# Fitting a helical minibinder to ribosomal protein eL20

How does a small protein grip a surface where greasy side chains lie among charges and exposed backbone? Covering nonpolar groups usually pays, but a polar group taken out of water needs a new partner. This is the problem posed by a site on large ribosomal subunit protein eL20 from unclassified Euryarchaeota, approached here by a 75-residue minibinder with three helices. All structures and binding changes come from computational prediction, not from laboratory measurement.

Target sequence: MKAYRLEGRFRMGRDWQAFSKELAATDEPSAREKLLSVIGSQHGVARKYIEIAKAVEVPSAEVRDHAVKYAVEAKR

Starting binder: SEMENKILREALKKIEKMSKKELRKYIRELNSAIDIDLMIKRRNPGMSKKDRGMLMSQIFLLFDKVLIAEVALAN

Here is the predicted structure of the unmutated complex.
């Protein structure tokens, strides 16, 4: 399990809203799908209204989200 | 956020005391709450910007709780 930081924007009504979220996932594609699930309620609709600009692996020491840090450190 | 991390630390303390059976029930309850919040989001596209932001923060927090509960269940 690795930590990923995903940054981008999603649509709220007529406006786009920026986001930055850390997630635990086995690989980058899985992190992207998990984010799409969280922000969107359905697969196709979620992707239409979500733009992920950046998805990078984050070293466990640099993780700020306590749940993600717990998850990635527990698997060592 | 610092507030969210405090909430997650408190949740972890409770999770670490749960049996496997209690953890499975807790995860089911969290997933049900996520489903409800996602449904509210879909049914209210005219929700104010503030209310949408608060709902999204709640959804993210619930997913974080599922994550730590699932890690505890696997161990």
């Amino acid at each position: 399990m690795k930590a990923y930081r995903l940054e981008g924007r999603f649509r709220m009504g007529r406006d786009w809203q920026a986001f930055s979220k850390e997630l635990a996932a086995t690989d980058e594609p899985s992190a992207r799908e998990k984010l799409l699930s969280v922000i969107g309620s359905q697969h196709g609709v979620a992707r239409k209204y979500i733009e992920i600009a950046k998805a990078v692996e984050v070293p466990s020491a640099e993780v700020r989200d306590h749940a993600v840090k717990y998850a990635v450190e527990a698997k060592r | 956020s610092e507030m969210e991390n405090k909430i997650l630390r408190e949740a972890l303390k409770k999770i670490e005391k749960m049996s496997k059976k209690e953890l499975r029930k807790y995860i089911r309850e969290l997933n049900s709450a996520i489903d409800i919040d996602l449904m509210i989001k879909r049914r209210n596209p005219g929700m104010s910007k503030k209310d949408r932001g608060m709902l999204m923060s709640q959804i993210f927090l619930l997913f974080d709780k599922v994550l730590i509960a699932e890690v505890a269940l696997a161990n």

Each variant is made from the baseline, the best design so far, and compared with it. Mutations are always in the binder.

## D64W

Problem: Binder D64, on helix 3, forms a salt bridge with target K21 and touches A67, but lies near the target's like-charged D65. Is tryptophan a good trade?

Solution: The mutation is expected to hurt. No reliable bound arrangement emerges, so the reason is an inference: the lost salt bridge and added bulk may outweigh any relief from repulsion.

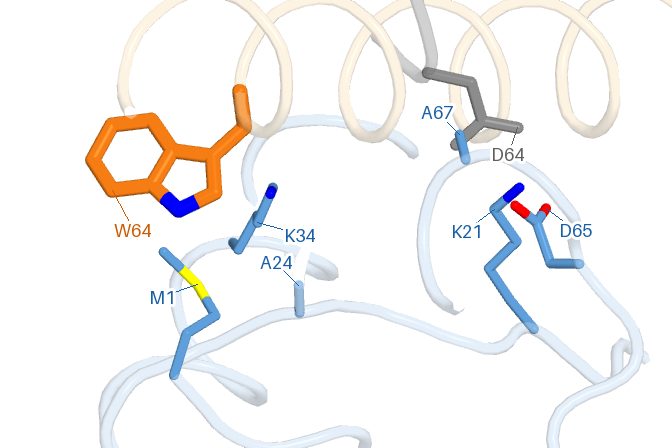
D64W laid onto the earlier pose, with the old side chain gray, the new one orange, and target residues including K21, D65 and A67 blue. Only one of the repeated predictions is pictured each time, with dashes for its possible hydrogen bonds; the description keeps to bonds found in a majority of the models.

## L8N/A72Y

Problem: Binder L8, on helix 1, rests against target H66 and A67, while A72, on helix 3, grazes target Y70. What happens when the first turns polar and the second aromatic?

Solution: This variant is predicted to bind more weakly, and its placement is uncertain. Losing leucine's nonpolar contact is a plausible cause, though the two effects cannot be separated.

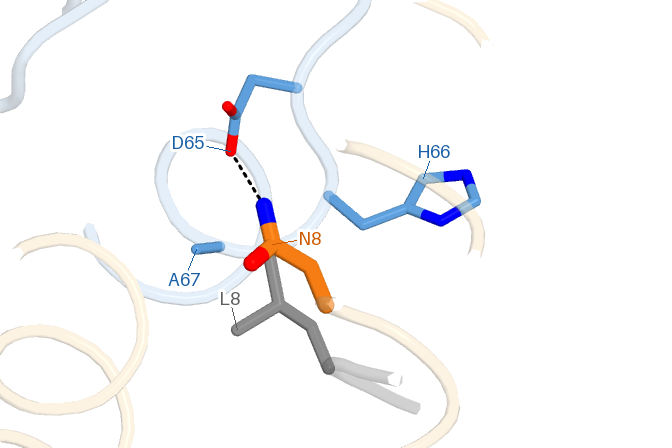
L8N beside target D65, H66 and A67.

## R9Q

Problem: Binder R9, on helix 1, lies against target H66. How does a shorter, neutral glutamine compare?

Solution: The calculation disfavors it and settles on no clear complex. Arginine's long chain and flat tip may cover the histidine ring better.

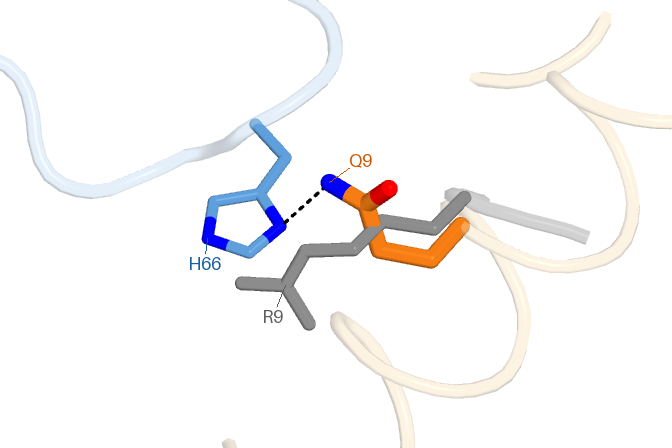
R9Q with target H66.

## N5R

Problem: Binder N5, on helix 1, hydrogen-bonds to the backbone of target R64 and H66 and leans on H66. What does a long, charged arginine do here?

Solution: Weaker binding is predicted, with no dependable geometry. Arginine can donate hydrogen bonds, but probably overshoots the backbone that asparagine reaches.

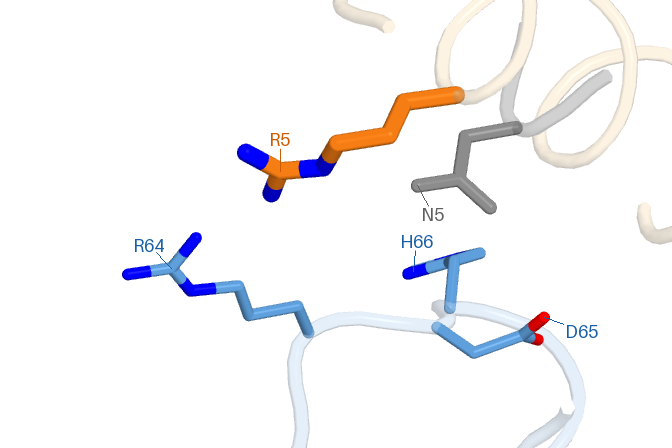
N5R near target R64, D65 and H66.

## R42Y/K49L

Problem: Binder R42, on helix 2, contacts target Q42, and K49, on helix 3, skims target M12 and D15. What follows from replacing both positive charges?

Solution: Predicted binding is about the same, so the baseline stays. Y42 hydrogen-bonds to the backbone of target I39 and G40 and touches G40 and A46, while L49 only brushes target Q17. Binder K41 also gains contact with target M12, and binder R52 a salt bridge with target D15. New contacts need not add up to a net gain.

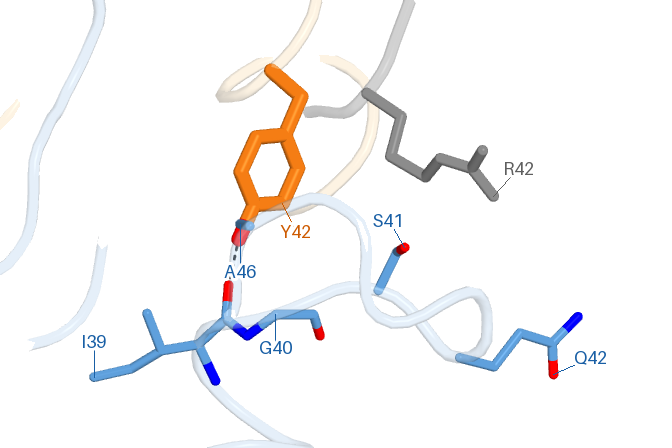
R42Y among target I39, G40, Q42 and A46.

## F60Y/A74L

Problem: On helix 3, binder F60 sits against target K21, V38 and I39, whereas A74 has no steady partner. How do an added hydroxyl and a larger aliphatic group fare?

Solution: Together they are expected to hurt, and the binder cannot be placed with confidence. Burying the hydroxyl among nonpolar groups could be costly, but A74L may contribute too.

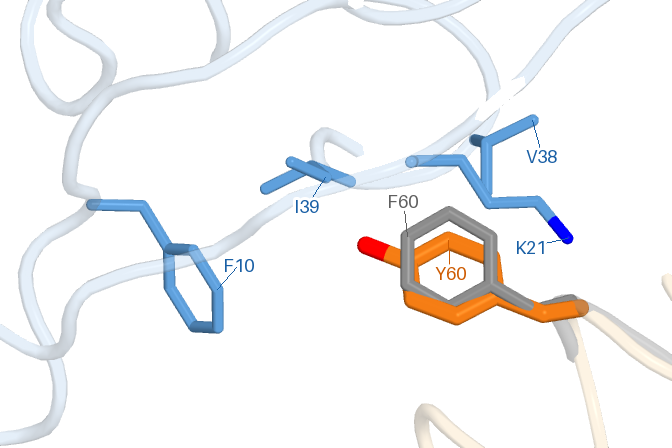
F60Y laid onto the earlier pose, with target F10, K21, V38 and I39.

## N5Q

Problem: Glutamine keeps the amide with which binder N5 meets the backbone of target R64 and H66. Does one extra methylene matter?

Solution: The variant is disfavored by the calculation. Its binding geometry is unresolved, but the result suggests that the amide's reach matters as well as its chemistry.

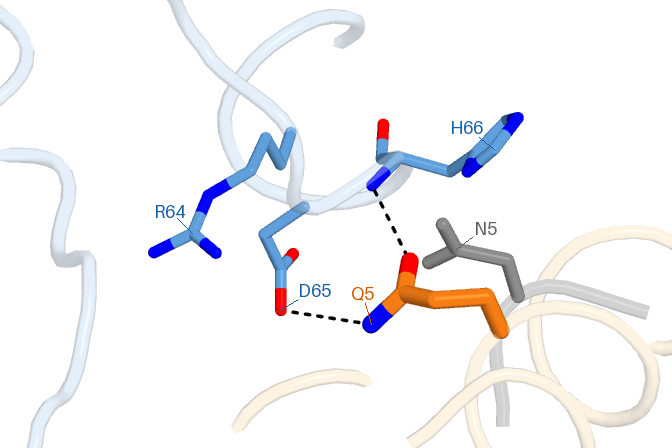
N5Q alongside target R64, D65 and H66.

## L67E

Problem: Binder L67, on helix 3, nestles among target A24, A67, V68 and A71. What is the effect of glutamate?

Solution: The variant is predicted to bind more weakly and has no well-defined placement. A carboxylate would probably shed water here with little compensation from these nonpolar neighbors.

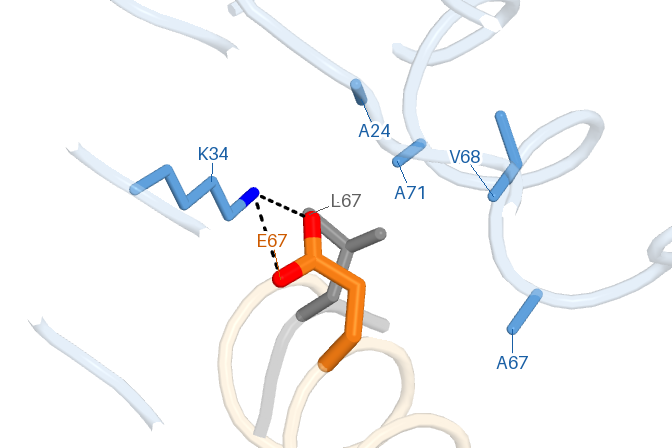
L67E with target A24, K34, A67, V68 and A71.

## L12Q/A72H

Problem: Binder L12, on helix 1, touches target Y70, which binder A72 just reaches. What if both become more polar?

Solution: Much tighter binding is predicted, and the pair enters the baseline. Q12 keeps the contact with target Y70 and adds a hydrogen bond to target H66. H72 still only grazes that tyrosine, and binder L8 loses contact with target A67. The new hydrogen bond is an appealing explanation, but neither mutation is tested alone.

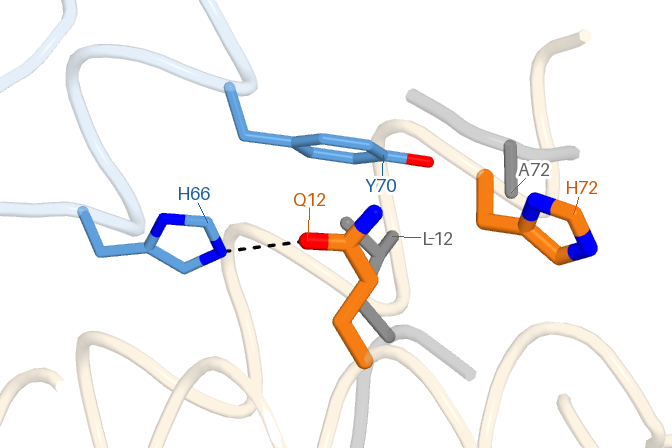
L12Q/A72H with target H66 and Y70.

## L67R/H72Y

Problem: Binder L67 now contacts target A67, V68 and A71, with binder H72 at the edge of target Y70. How do arginine and tyrosine serve in their places?

Solution: The calculation strongly disfavors the pair and yields no trustworthy complex. A charge in the nonpolar patch is a likely liability, as with glutamate, although H72Y may share responsibility.

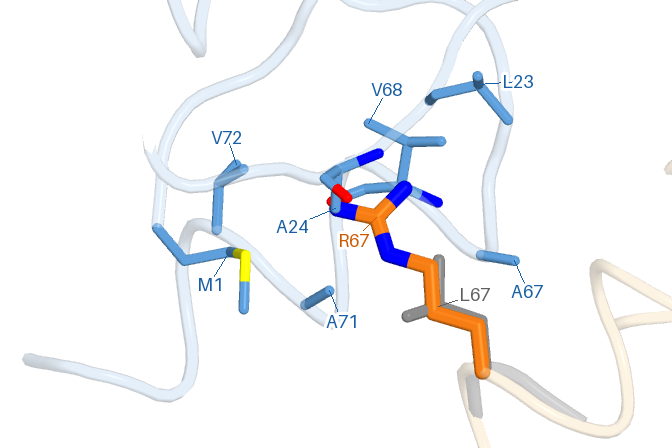
L67R laid onto the earlier pose, with target residues including A24, A67, V68 and A71.

## L67F

Problem: Phenylalanine keeps binder position 67 hydrophobic. How does its ring compare with leucine against target A67, V68 and A71?

Solution: It is expected to hurt greatly, leaving the bound arrangement uncertain. Since charged and aromatic replacements alike fall behind, this patch seems to select for shape as well as greasiness.

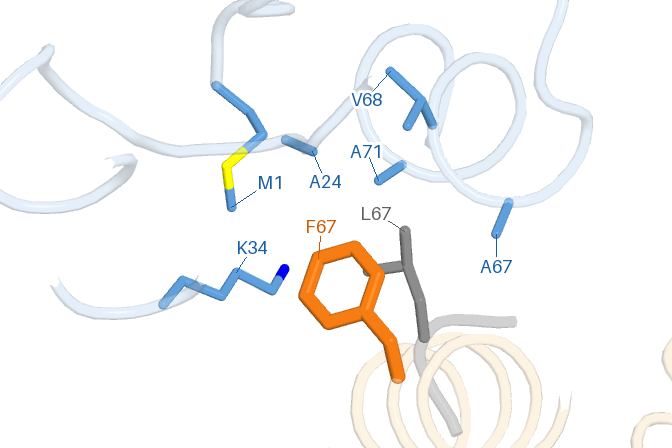
L67F among target A24, A67, V68 and A71.

## N5H

Problem: Binder N5 still hydrogen-bonds to the backbone of target R64 and H66. What about histidine, which can also donate and accept?

Solution: Far weaker binding is predicted, without a clear docking position. The ring probably cannot present its nitrogens where the small amide fits.

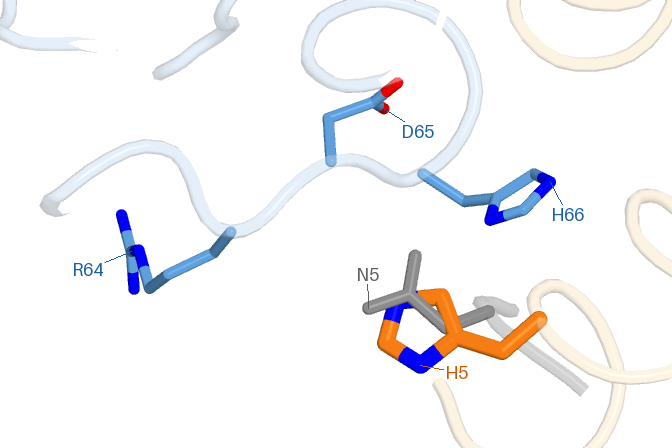
N5H next to target R64, D65 and H66.

## N5Y

Problem: Besides bonding to the backbone, binder N5 presses on target H66. What does tyrosine's broad aromatic face bring?

Solution: This variant is heavily disfavored by the calculation, and no reliable contacts can be read. Arginine, glutamine, histidine and tyrosine are all larger than asparagine, which suggests a need for a short hydrogen-bonding group.

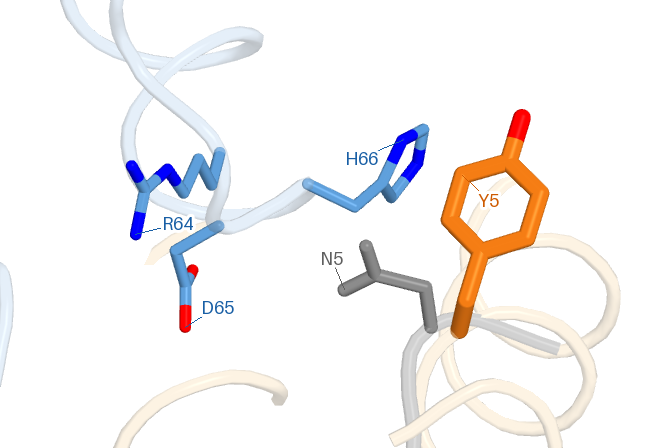
N5Y facing target R64, D65 and H66.

## K41I

Problem: In the current baseline, binder K41, on helix 2, lies against target M12. What happens with a branched, uncharged isoleucine?

Solution: The mutation is expected to help and is carried forward. I41 keeps the methionine contact, for which a nonpolar side chain is plausibly better suited. Changes nearby may matter too: binder D35 gains a hydrogen bond to target H43, and binder L38 meets target M12 and H43. Meanwhile, binder R52 and M56 lose their packing against target M12 and I39, respectively.

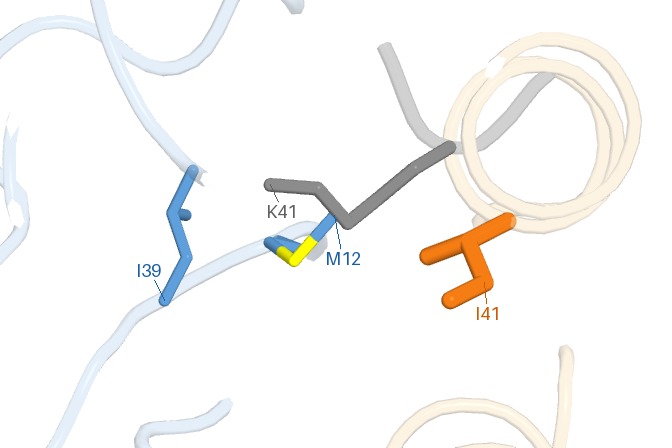
K41I with target M12 and I39.

## D35N

Problem: Binder D35, on helix 2, now hydrogen-bonds to target H43. What comes of keeping its size while removing its charge?

Solution: The variant is predicted to bind more tightly and becomes the baseline. N35 rests on the histidine without that hydrogen bond. Binder R52 and M56 regain their lost packing, binder F60 reaches target L35, and binder L38 leaves target M12. A neutral amide may be cheaper to shield from water than a carboxylate.

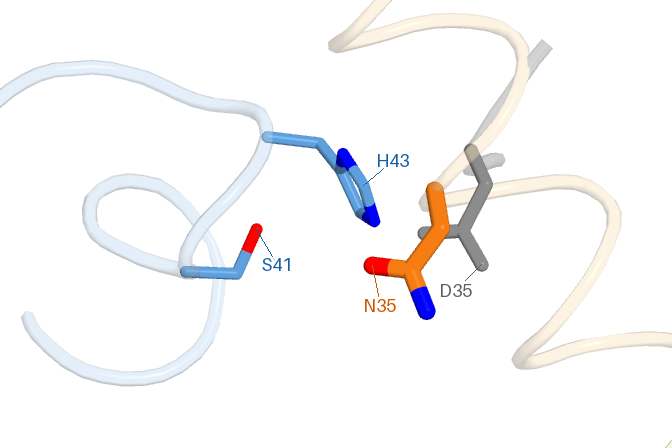
D35N beside target S41 and H43.

## H72F

Problem: Binder H72 makes only glancing contact with target Y70. How does phenylalanine do opposite that ring?

Solution: It is expected to hurt, so histidine stays. F72 does settle against target Y70, and the backbone of binder K49 gains a hydrogen bond to target Q17, but binder I68 loses its hold on the tyrosine. The new contact may displace a more useful one.

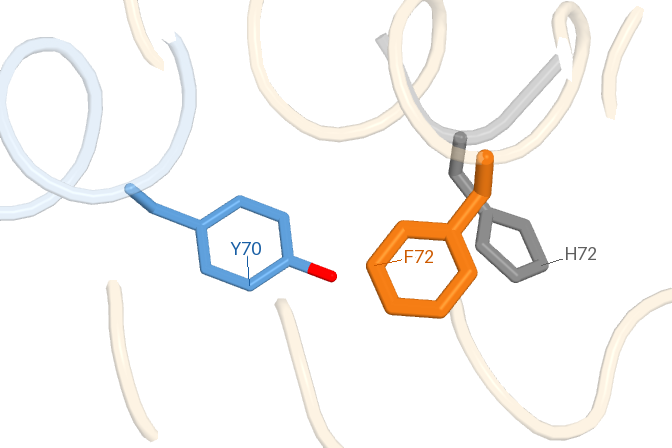
H72F with target Y70.

## F63M

Problem: Binder F63, on helix 3, spans target L23, K34 and V38. What follows when flexible methionine replaces the ring?

Solution: The calculation favors the mutation, and it joins the baseline. Of those partners M63 keeps only target V38, and binder F60 loses contact with target L35 and I39. The contacts do not explain the gain, though a slimmer side chain might ease crowding.

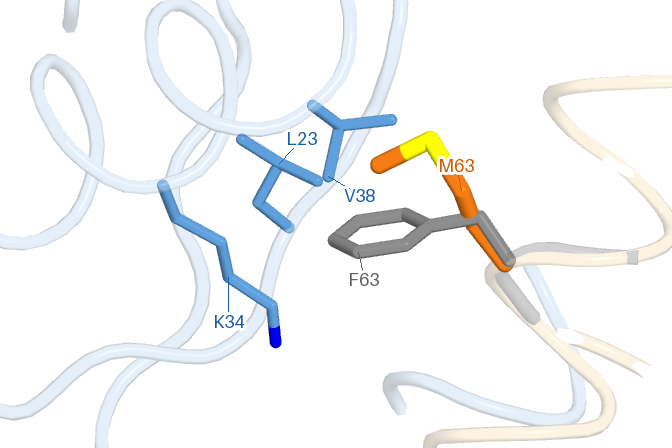
F63M near target L23, K34 and V38.

## I59V/N75Q

Problem: Binder I59, on helix 3, brushes target I39, and the binder's terminal N75 brushes target R76. What if the first shrinks and the second lengthens?

Solution: Predicted binding is essentially unchanged, and neither mutation is kept. V59 remains at the fringe of target I39, and Q75 skims target Y70 and A74. A backbone hydrogen bond appears between binder M39 and target H43, with no evident benefit.

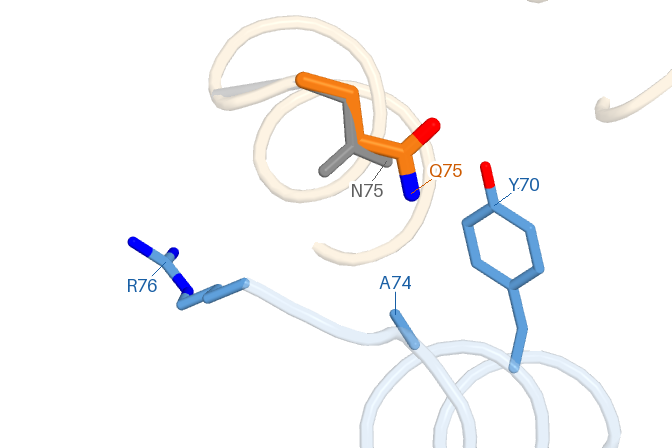
N75Q with target Y70, A74 and R76.

## H72K

Problem: Binder H72 still lies at the margin of target Y70. What does a flexible, positive lysine change?

Solution: The calculation rates the two about equally, and the baseline stands. K72 touches the tyrosine just as lightly, while binder R52 loses its hydrogen bond to the backbone of target M12. Position 72 seems to tolerate a polar side chain that stays peripheral.

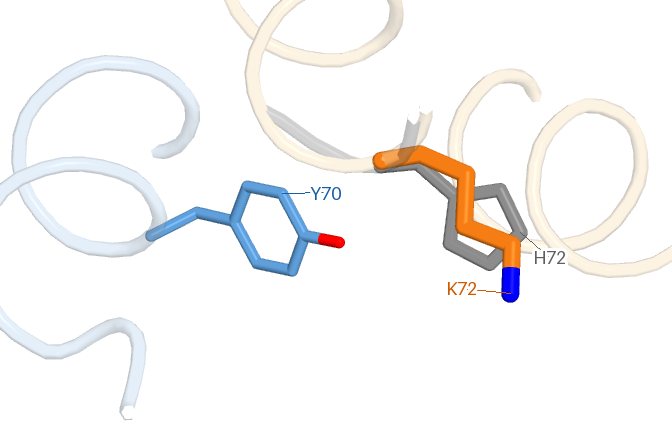
H72K beside target Y70.

## What this target wants from a binder

The best design overall carries L12Q/D35N/K41I/F63M/A72H and is predicted to bind much more tightly than the start, with a confidently modelled interface.

Final binder: SEMENKILREAQKKIEKMSKKELRKYIRELNSAINIDLMIIRRNPGMSKKDRGMLMSQIFLLMDKVLIAEVHLAN

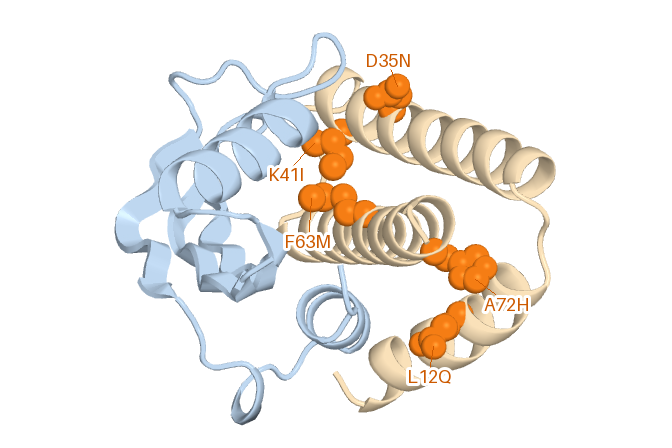
The whole final complex, with the target pale blue, the binder pale orange and side chains that differ from the start as orange spheres.

On helix 1, the predictions favor well-placed polar groups around target H66. Asparagine at binder position 5 reaches the target backbone, and binder L8 and R9 cover the histidine. Glutamine at position 12, favored together with H72, hydrogen-bonds to it. On helix 2, they favor neutral side chains at two positions: asparagine at 35 against target H43, and isoleucine at 41 against target M12.

On helix 3, they favor nonpolar side chains of fitting size: leucine at 67 in the target's alanine and valine patch, and methionine at 63 against target V38. The best design also retains binder F60 against target F19 and K21, binder I68 and V71 against target Y70, and the salt bridge from binder D64 to target K21.

The predictions argue against enlarging binder N5, shortening R9 to glutamine, placing a charge or an aromatic ring at 67, trading D64 for tryptophan, or putting phenylalanine at 72. Across this site, they favor side chains of matching length and polarity over added bulk.